# Editing a minibinder against an actinomycete MarR-type protein

The target was an HTH marR-type domain-containing protein from Actinomycetes.

Target sequence: MIRDDEEPVGLGALDRVTWALRRAELAVQTLKEQRLRPLGMAAAHYTLLISVHSEPGLAGAELARRLNVTPQAVASLVTRLEGRGQLERREHPRHRHVQELHLTDAGREALRAADQVIADIERHITEGLGPEESAQLLTLLDHVSKTVRNA

Starting minibinder sequence: SRSRRRRRRRIRELRQQAAEALRYILFAQRLLRALRNGRGEGREPAGDDDFDYQMLEGRLRALREMLRVILRALRAAIAA

Computed backbone of the complex, before any changes:
């Protein structure tokens, strides 16, 4: 009885929007990893750097939640990037026990180099889809995000 | 017939998706092995609290689950 329900449910799932999103995201992440490796950067390092750049003062615990890793893993990477001179910790102006993450000039330079790689991947995707379908896809993905938020 | 053509097209699509997932898995496995071996520099092998290890292991887990689902669907499509 329990074994019989696995196959029928699994078959329908492959035609769902959520399956297509998962497949595309995993494919893009793999390509990012391949293209960032010659720079000595894991794709996840780029994700940390762009997150800190976009949200100055982002707390490490929040970043750990977003990346689905432990706070210790984030602290380990932050310490490594601090040692490279790419990140620094600063005290939060209102919550003295909170450490804020900030990019240094060297961190912004590393991010800029990695972002060129990511921009090339974006160009590859948009050239394959064409400008009309690319714009449409952005609109549809935004709509999906809003629909899920209102659930 | 129309039904047989749809079945054949679905099998081709599932085979292509499985091949894609497998390529990604093999690439991720290669990176994980390099990380665990502390490649080239006398570095300590990555432990469970290492950022790179956790991210890569998580991605590998997601890719393996995706392949498992695809293969299950492929078996069902072939058996029909």
């Amino acid at each position: 009885m329990i074994r019989d329900d696995e196959e029928p449910v699994g078959l329908g799932a492959l035609d769902r929007v959520t399956w297509a999103l998962r497949r595309a995201e995993l494919a893009v992440q793999t390509l990012k990893e391949q293209r960032l490796r010659p720079l000595g950067m894991a794709a996840a390092h780029y994700t940390l750097l762009i997150s800190v750049h976009s949200e100055p003062g982002l707390a490490g615990a929040e970043l750990a939640r977003r990346l689905n890793v432990t706070p210790q893993a984030v602290a380990s990477l932050v310490t490594r990037l601090e040692g490279r001179g790419q990140l620094e910790r600063r005290e939060h102006p209102r919550h003295r026990h909170v450490q804020e993450l900030h990019l240094t000039d060297a961190g912004r330079e590393a991010l800029r180099a990695a972002d060129q790689v990511i921009a090339d991947i974006e160009r590859h995707i948009t050239e394959g889809l064409g400008p009309e379908e690319s714009a449409q896809l952005l609109t549809l993905l935004d709509h999906v995000s809003k629909t899920v938020r209102n659930a | 017939s129309r039904s047989r053509r749809r079945r054949r097209r679905r099998i081709r699509e599932l085979r292509q998706q499985a091949a894609e997932a497998l390529r990604y898995i093999l690439f991720a496995q290669r990176l994980l092995r390099a990380l665990r071996n502390g490649r080239g520099e006398g570095r300590e092998p990555a432990g469970d609290d290492d950022f790179d290890y956790q991210m890569l292991e998580g991605r590998l887990r997601a890719l393996r689950e995706m392949l498992r689902v695809i293969l299950r669907a492929l078996r069902a499509a072939i058996a029909a």

All structures and binding outcomes described here were predicted from computer models of the interface, and none was measured.

1. The edits R10->Y + Y24->L reduced predicted binding, and the starting design remained the incumbent, the best design so far. In the binder's first helix, R10 had formed a salt bridge with target D15, whereas tyrosine lay against target L11 and hydrogen-bonded to the backbone of G10 and L11. Binder L24 kept its predecessor's contacts with target A27 and T30, making the lost charge pair the likelier cause.

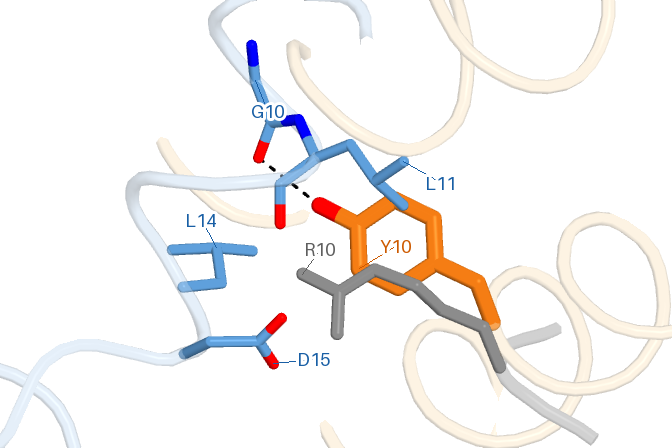
R10->Y beside target G10, L11, L14 and D15, with the old side chain gray, the new one orange and target residues blue. Here and below, any dashes link polar atoms that lie close in one sampled model; only those that persist from model to model count as bonds in the text.

2. With Q17->W + Q54->V, computed binding went down. Tryptophan extended binder position 17 from target R23 to L14 and W19 as well. In the second helix, however, Q54 had rested against target V69, T70 and A73, hydrogen-bonding to both the side chain and backbone of T70. Valine, shorter and nonpolar, only grazed target V69, a loss that probably outweighed any gain.

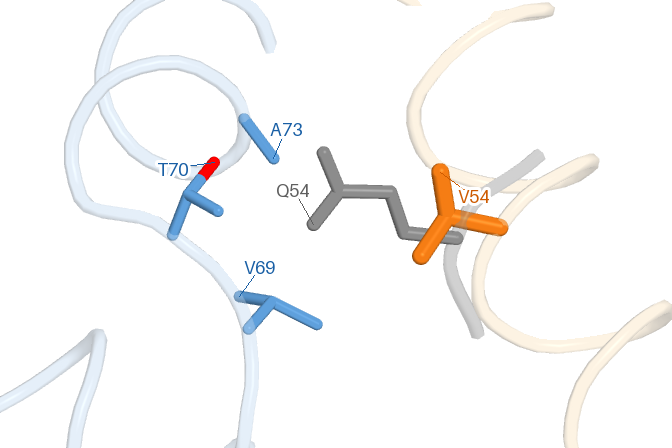
Q54->V with target V69, T70 and A73.

3. Predicted binding was improved by Q17->W + R59->H, and this design became the incumbent. Binder W17 kept the contact with target R23 and added target L14. In the second helix, R59 had lain along target Q29 and E33, bonding to the Q29 backbone; histidine contacted target L26 and Q29 and hydrogen-bonded to Q29 and T30. Either the broad indole surface or the new hydrogen bonds could have supplied the gain.

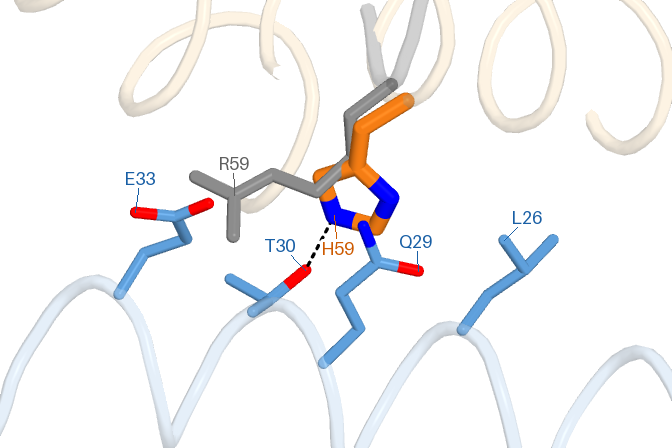
R59->H with target L26, Q29, T30 and E33.

4. The pair A28->M + H59->Y raised computed binding, and both edits were carried forward. Binder A28 had lacked a stable partner, but the longer methionine reached target T30, as binder F27 now did too. Y59 retained packing and a hydrogen bond with target Q29 while giving up L26 and T30. Better nonpolar coverage of T30 was a plausible explanation, although neither edit was tested alone.

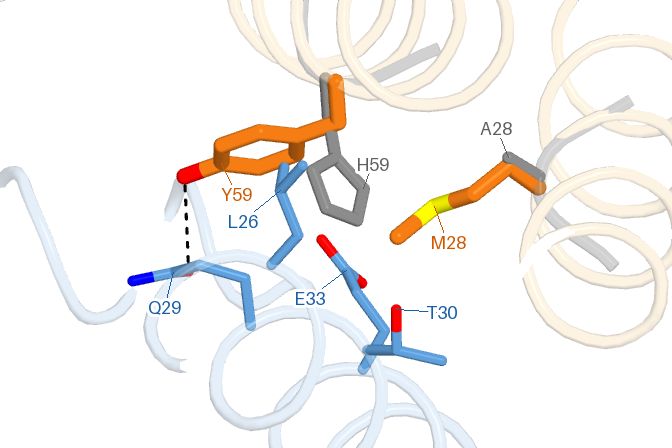
A28->M + H59->Y with target L26, Q29, T30 and E33.

5. After R72->G + A73->M, predicted binding was greatly reduced. Binder position 72 had no lasting target contact in either form, while M73 settled against target L14, which alanine had merely brushed. These local contacts did not explain the decline. Glycine may have destabilized the second helix, and farther away binder D52 lost its salt bridge with target R37.

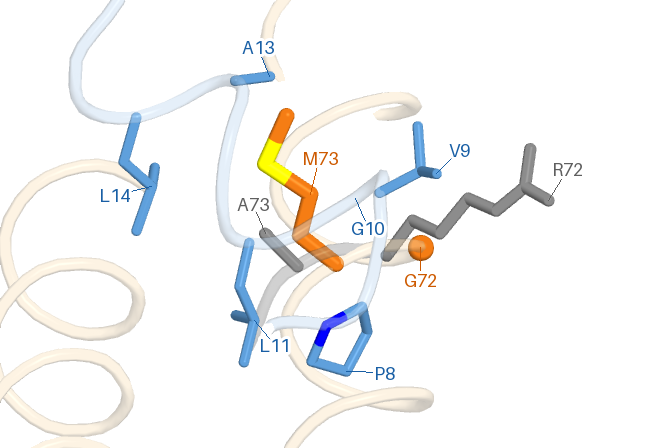
R72->G + A73->M near target G10, L11, A13 and L14.

6. The combination R10->A + E65->A was expected to hurt binding severely. It removed two salt bridges, one from binder R10 to target D15 and one from binder E65, in the second helix, to target R22. A10 scarcely reached target L11, and A65 found no regular partner. Lost charge pairing was a reasonable explanation, but this trial could not divide the cost between the two sites.

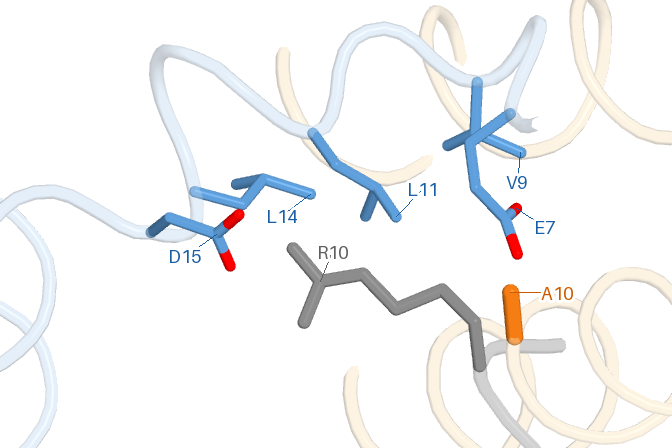
R10->A near target L11, L14 and D15.

7. Computed binding went down with E41->R + F51->Y. Reversing the charge of binder loop residue E41 abolished its salt bridge with target R84. Binder F51, in the second helix, had occupied a nonpolar patch formed by target A44, L67, V69, A73, V74 and L77, and tyrosine kept these contacts except V74. Its hydroxyl may have suited that environment poorly, or the new arginine may have been unfavorable near R84.

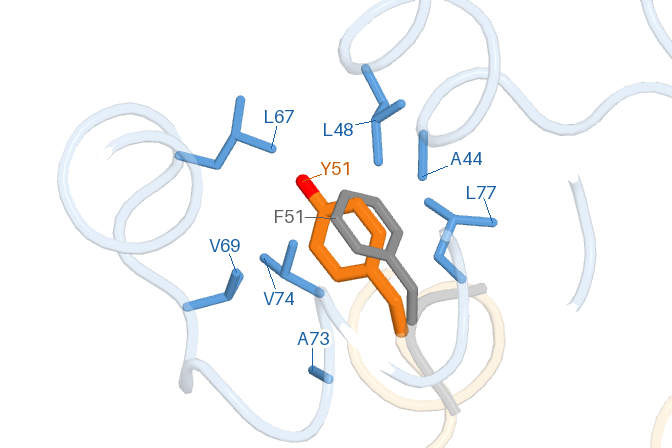
F51->Y among target A44, L48, L67, V69, A73, V74 and L77.

8. The edits Y24->Q + F51->W left predicted binding essentially unchanged, and the incumbent was retained. Binder Q24 held target T30 but lost A27. W51 stayed in the nonpolar patch, trading target V74 for T47 and L48, while binder E20 lost its salt bridge with target R23. The patch appeared to accommodate a larger aromatic ring, though opposing effects of the two edits could have cancelled.

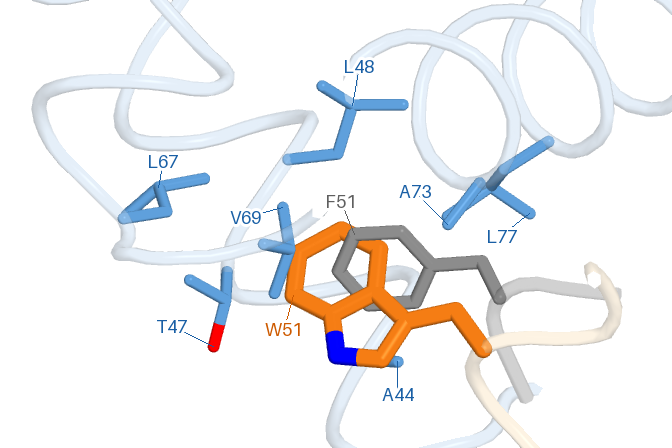
F51->W among target A44, T47, L48, L67, V69, A73 and L77.

9. Introducing L56->R + A62->L into the second helix reduced predicted binding. Binder L56 had leaned on target E33; arginine added a salt bridge to it and a contact with target A42. L62, like alanine, touched target L26. Meanwhile, binder D52 switched its salt bridge from target R37 to R80, and binder M28 left target T30, so disturbance of neighboring contacts may have cost more than the new charge pair returned.

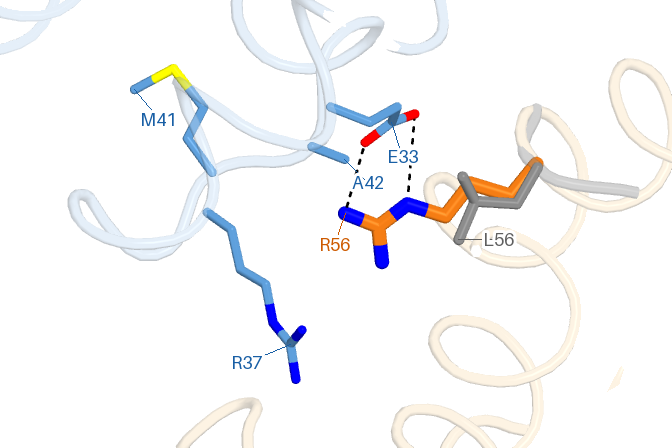
L56->R with target E33, R37, M41 and A42.

10. With W17->V + Q54->Y, computed binding fell steeply. The binder could not be placed reliably on the target, so its new contacts were unknown. In the incumbent, W17 had covered target L14 and R23, and Q54 had hydrogen-bonded to target T70. Valine offers much less surface than tryptophan, and tyrosine cannot reproduce the geometry of an amide, suggesting that two separate anchors were weakened together.

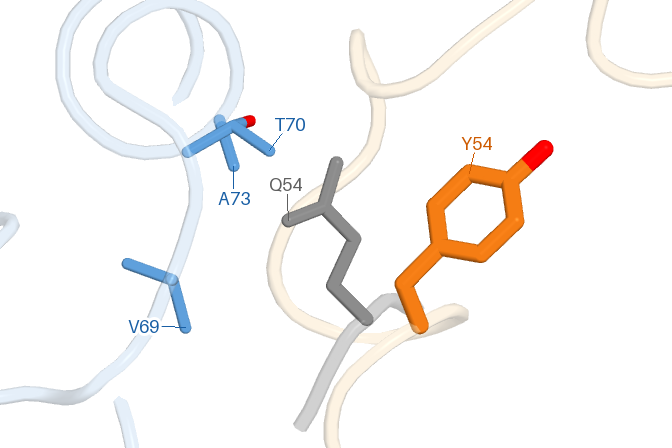
Q54->Y with target V69, T70 and A73.

11. Predicted binding was sharply reduced by R10->A + E65->L. The binder's salt bridges to target D15 and R22 both disappeared, with A10 making no persistent contact and L65 only skimming target E6. Binder E20 also lost its pairing with target R23. The resemblance to trial 6 suggested that a larger nonpolar residue at position 65 could not compensate for the missing charge interactions.

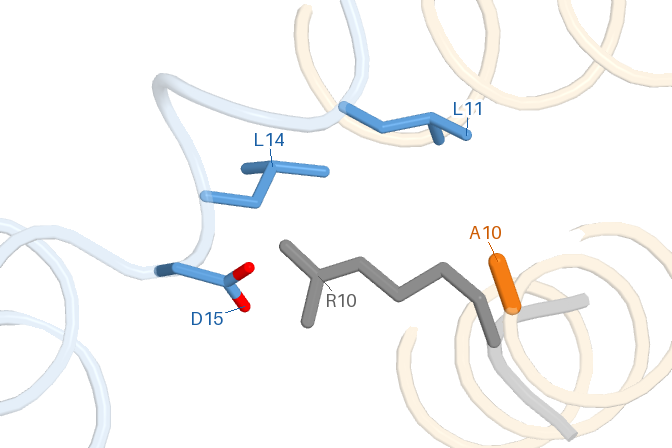
R10->A with target L11, L14 and D15.

12. The edits L14->M + L63->F were expected to hurt binding considerably. Binder M14, in the first helix, made fuller contact with target L14 than leucine had, and F63 met target L26 just as L63 did. Neither contact accounted for the result. Binder E20 parted from target R23 and binder V69 from target L14, perhaps because the new side-chain shapes shifted how the helices sat.

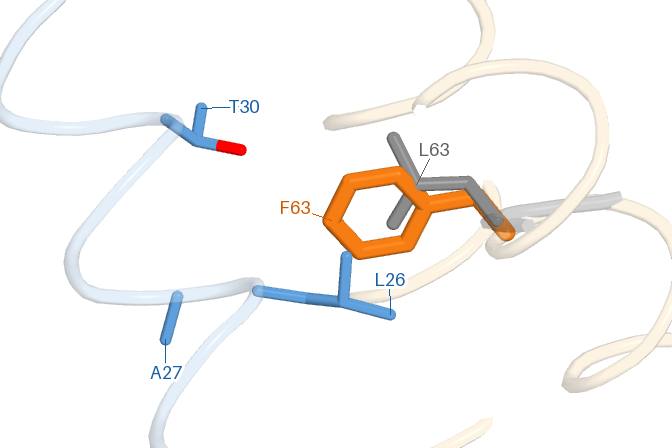
L63->F with target L26, A27 and T30.

13. Computed binding held about level with E41->Q + E65->M, and neither edit was adopted. Binder position 41 exchanged its salt bridge with target R84 for a hydrogen bond to the backbone of target G40. Position 65 lost its bridge to target R22 without replacement. Both glutamates therefore seemed dispensable, pointing indirectly to removal of binder R10 as the main cost in trials 6 and 11.

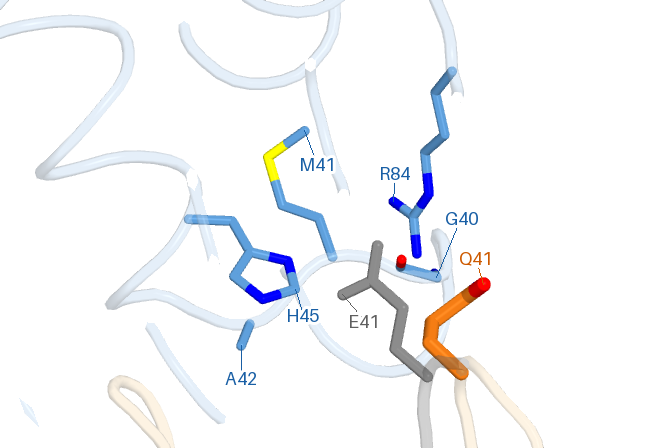
E41->Q near target G40, M41, A42, H45 and R84.

14. The pair L56->Y + A62->Y brought a large reduction in predicted binding. Binder Y56 stayed against target E33 and added a hydrogen bond to it, while Y62 extended from target L26 to R22. As in trial 9, binder M28 lost target T30 and binder D52 turned from target R37 to R80. Enlarging these two positions together may have prevented the rest of the interface from seating well.

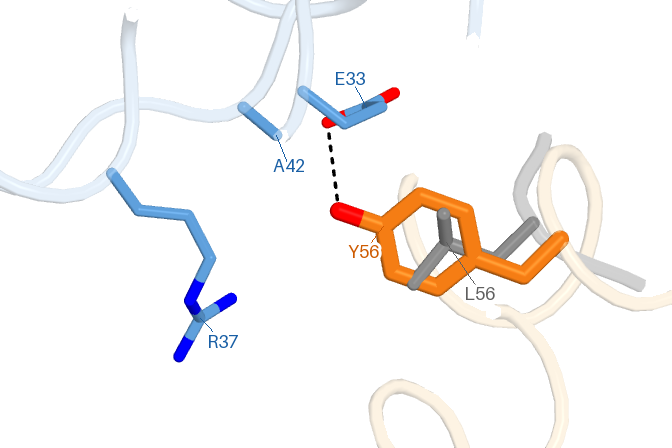
L56->Y with target E33, R37 and A42.

15. Following R10->L + Q54->T, computed binding dropped far below that of the incumbent. Modelling gave no dependable arrangement of the complex, leaving only the former contacts to interpret. Leucine could not replace the salt bridge from binder R10 to target D15. Threonine, although polar, was probably too short to reproduce the hydrogen bonds from binder Q54 to target T70.

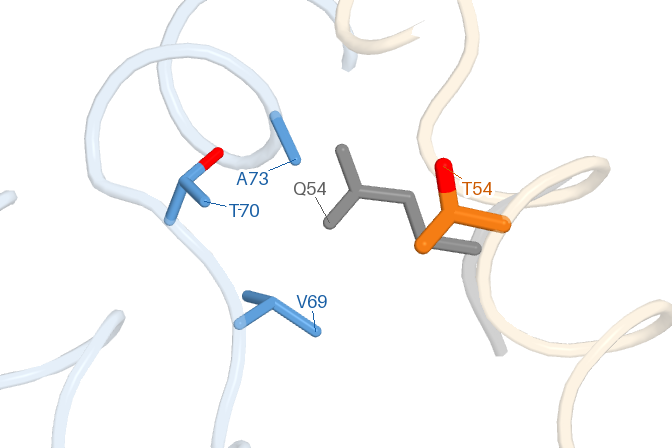
Q54->T with target V69, T70 and A73.

16. Predicted binding was much reduced with L31->Q + I70->W. Binder L31 had rested on target E33 and R37, whose side chains offer nonpolar stems, but glutamine made only glancing contact with R37. Binder W70 left target W19, the partner of isoleucine, for target L14 and R23. Binder W17 and E20 respectively lost those same two partners, suggesting that the bulky ring competed with existing contacts.

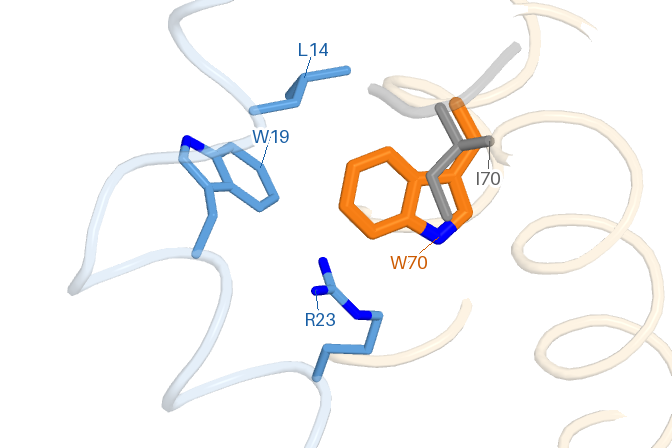
I70->W with target L14, W19 and R23.

17. The combination L56->M + I70->V sent computed binding down sharply. Binder M56 preserved the contact with target E33, whereas V70, one carbon smaller than isoleucine, no longer held target W19. Together with trial 16, this suggested a close fit between I70 and W19. The inference was uncertain, because binder F27 also lost target T30 and binder D52 again moved from target R37 to R80.

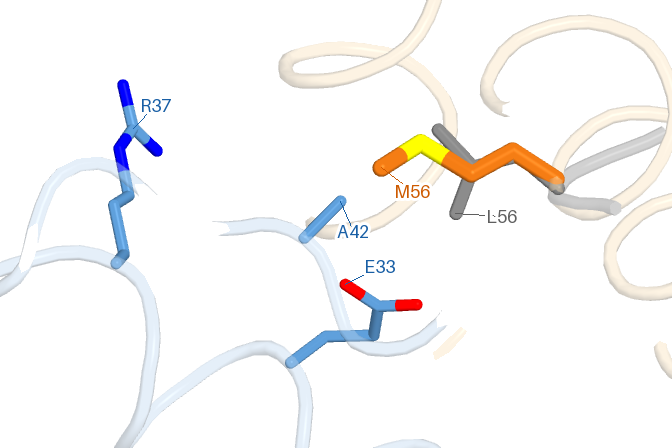
L56->M with target E33, R37 and A42.

18. The edits A46->V + D50->A were expected to help binding, and the resulting design became the incumbent. Binder position 46, early in the second helix, had no consistent target contact before or after. Position 50 exchanged a salt bridge with target R80 for nonpolar contact with target A73, and binder M55 gained target L67. Alanine may have been cheaper to bury than aspartate beside the nonpolar patch, although an indirect contribution from V46 could not be excluded.

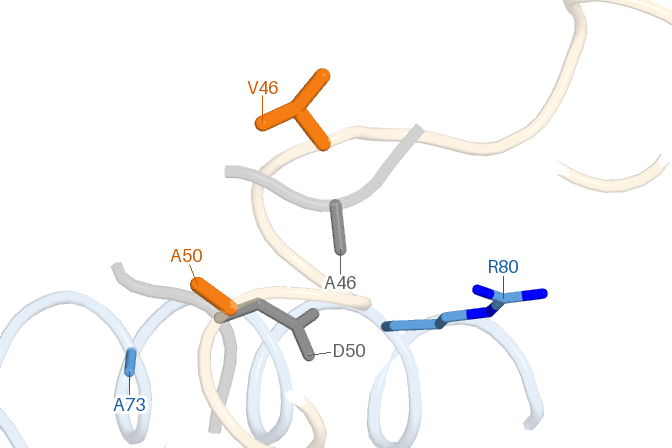
A46->V + D50->A with target A73 and R80.

19. With Y24->E + M55->D, predicted binding was strongly reduced. Binder M55 had nestled against target A44, L67 and V69; aspartate abandoned these contacts and placed its negative charge near target E33. Binder E24 kept target T30 but lost A27, and binder A50 separated from target A73. Lost hydrophobic packing combined with charge repulsion offered the most likely explanation.

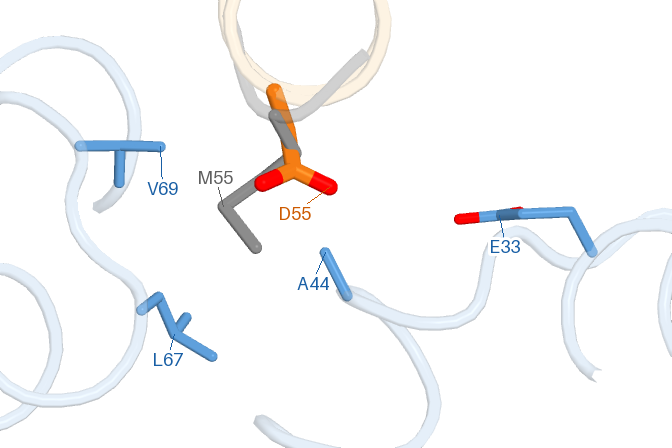
M55->D with target E33, A44, L67 and V69.

The best design overall was that of trial 18, which differed from the start by Q17->W + A28->M + A46->V + D50->A + R59->Y. Its predicted binding was far better than that of the starting design, and its interface was modelled with confidence.

Final sequence: SRSRRRRRRRIRELRQWAAEALRYILFMQRLLRALRNGRGEGREPVGDDAFDYQMLEGYLRALREMLRVILRALRAAIAA

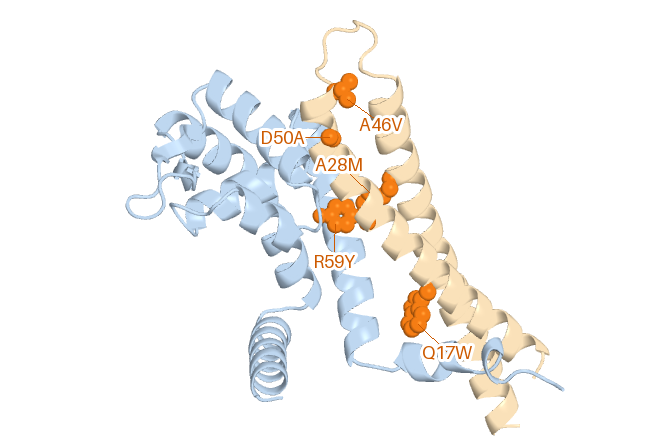
The whole final complex, with the target pale blue, the binder pale orange and side chains that differ from the start as orange spheres.

Because edits came in pairs, the preferences of individual positions remained inferences. Along the binder's first helix, the predictions favored arginine at position 10 to pair with target D15, a broad aromatic at 17 over target L14 and R23, and glutamate at 20 beside R23. Aromatic and aliphatic side chains at binder positions 24, 27, 28 and 31 covered the target helix from A27 to R37.

On the second helix, the predictions favored alanine at 50, phenylalanine or possibly tryptophan at 51, and methionine at 55 against the nonpolar patch around target A44, L67, V69 and A73. They also favored glutamine at 54 and tyrosine at 59 for hydrogen bonds to target T70 and Q29, respectively. Binder L56 against target E33, binder A62 and L63 against target L26, and binder M66 and I70 against target W19 supplied further packing.

The changes to avoid, by these predictions, were removing binder R10 or Q54, introducing negative charge at 55, adding bulk at 56, 62 or 63, resizing I70, and placing glycine within the second helix. Added contacts and salt bridges did not reliably raise computed binding, particularly when established packing was lost elsewhere.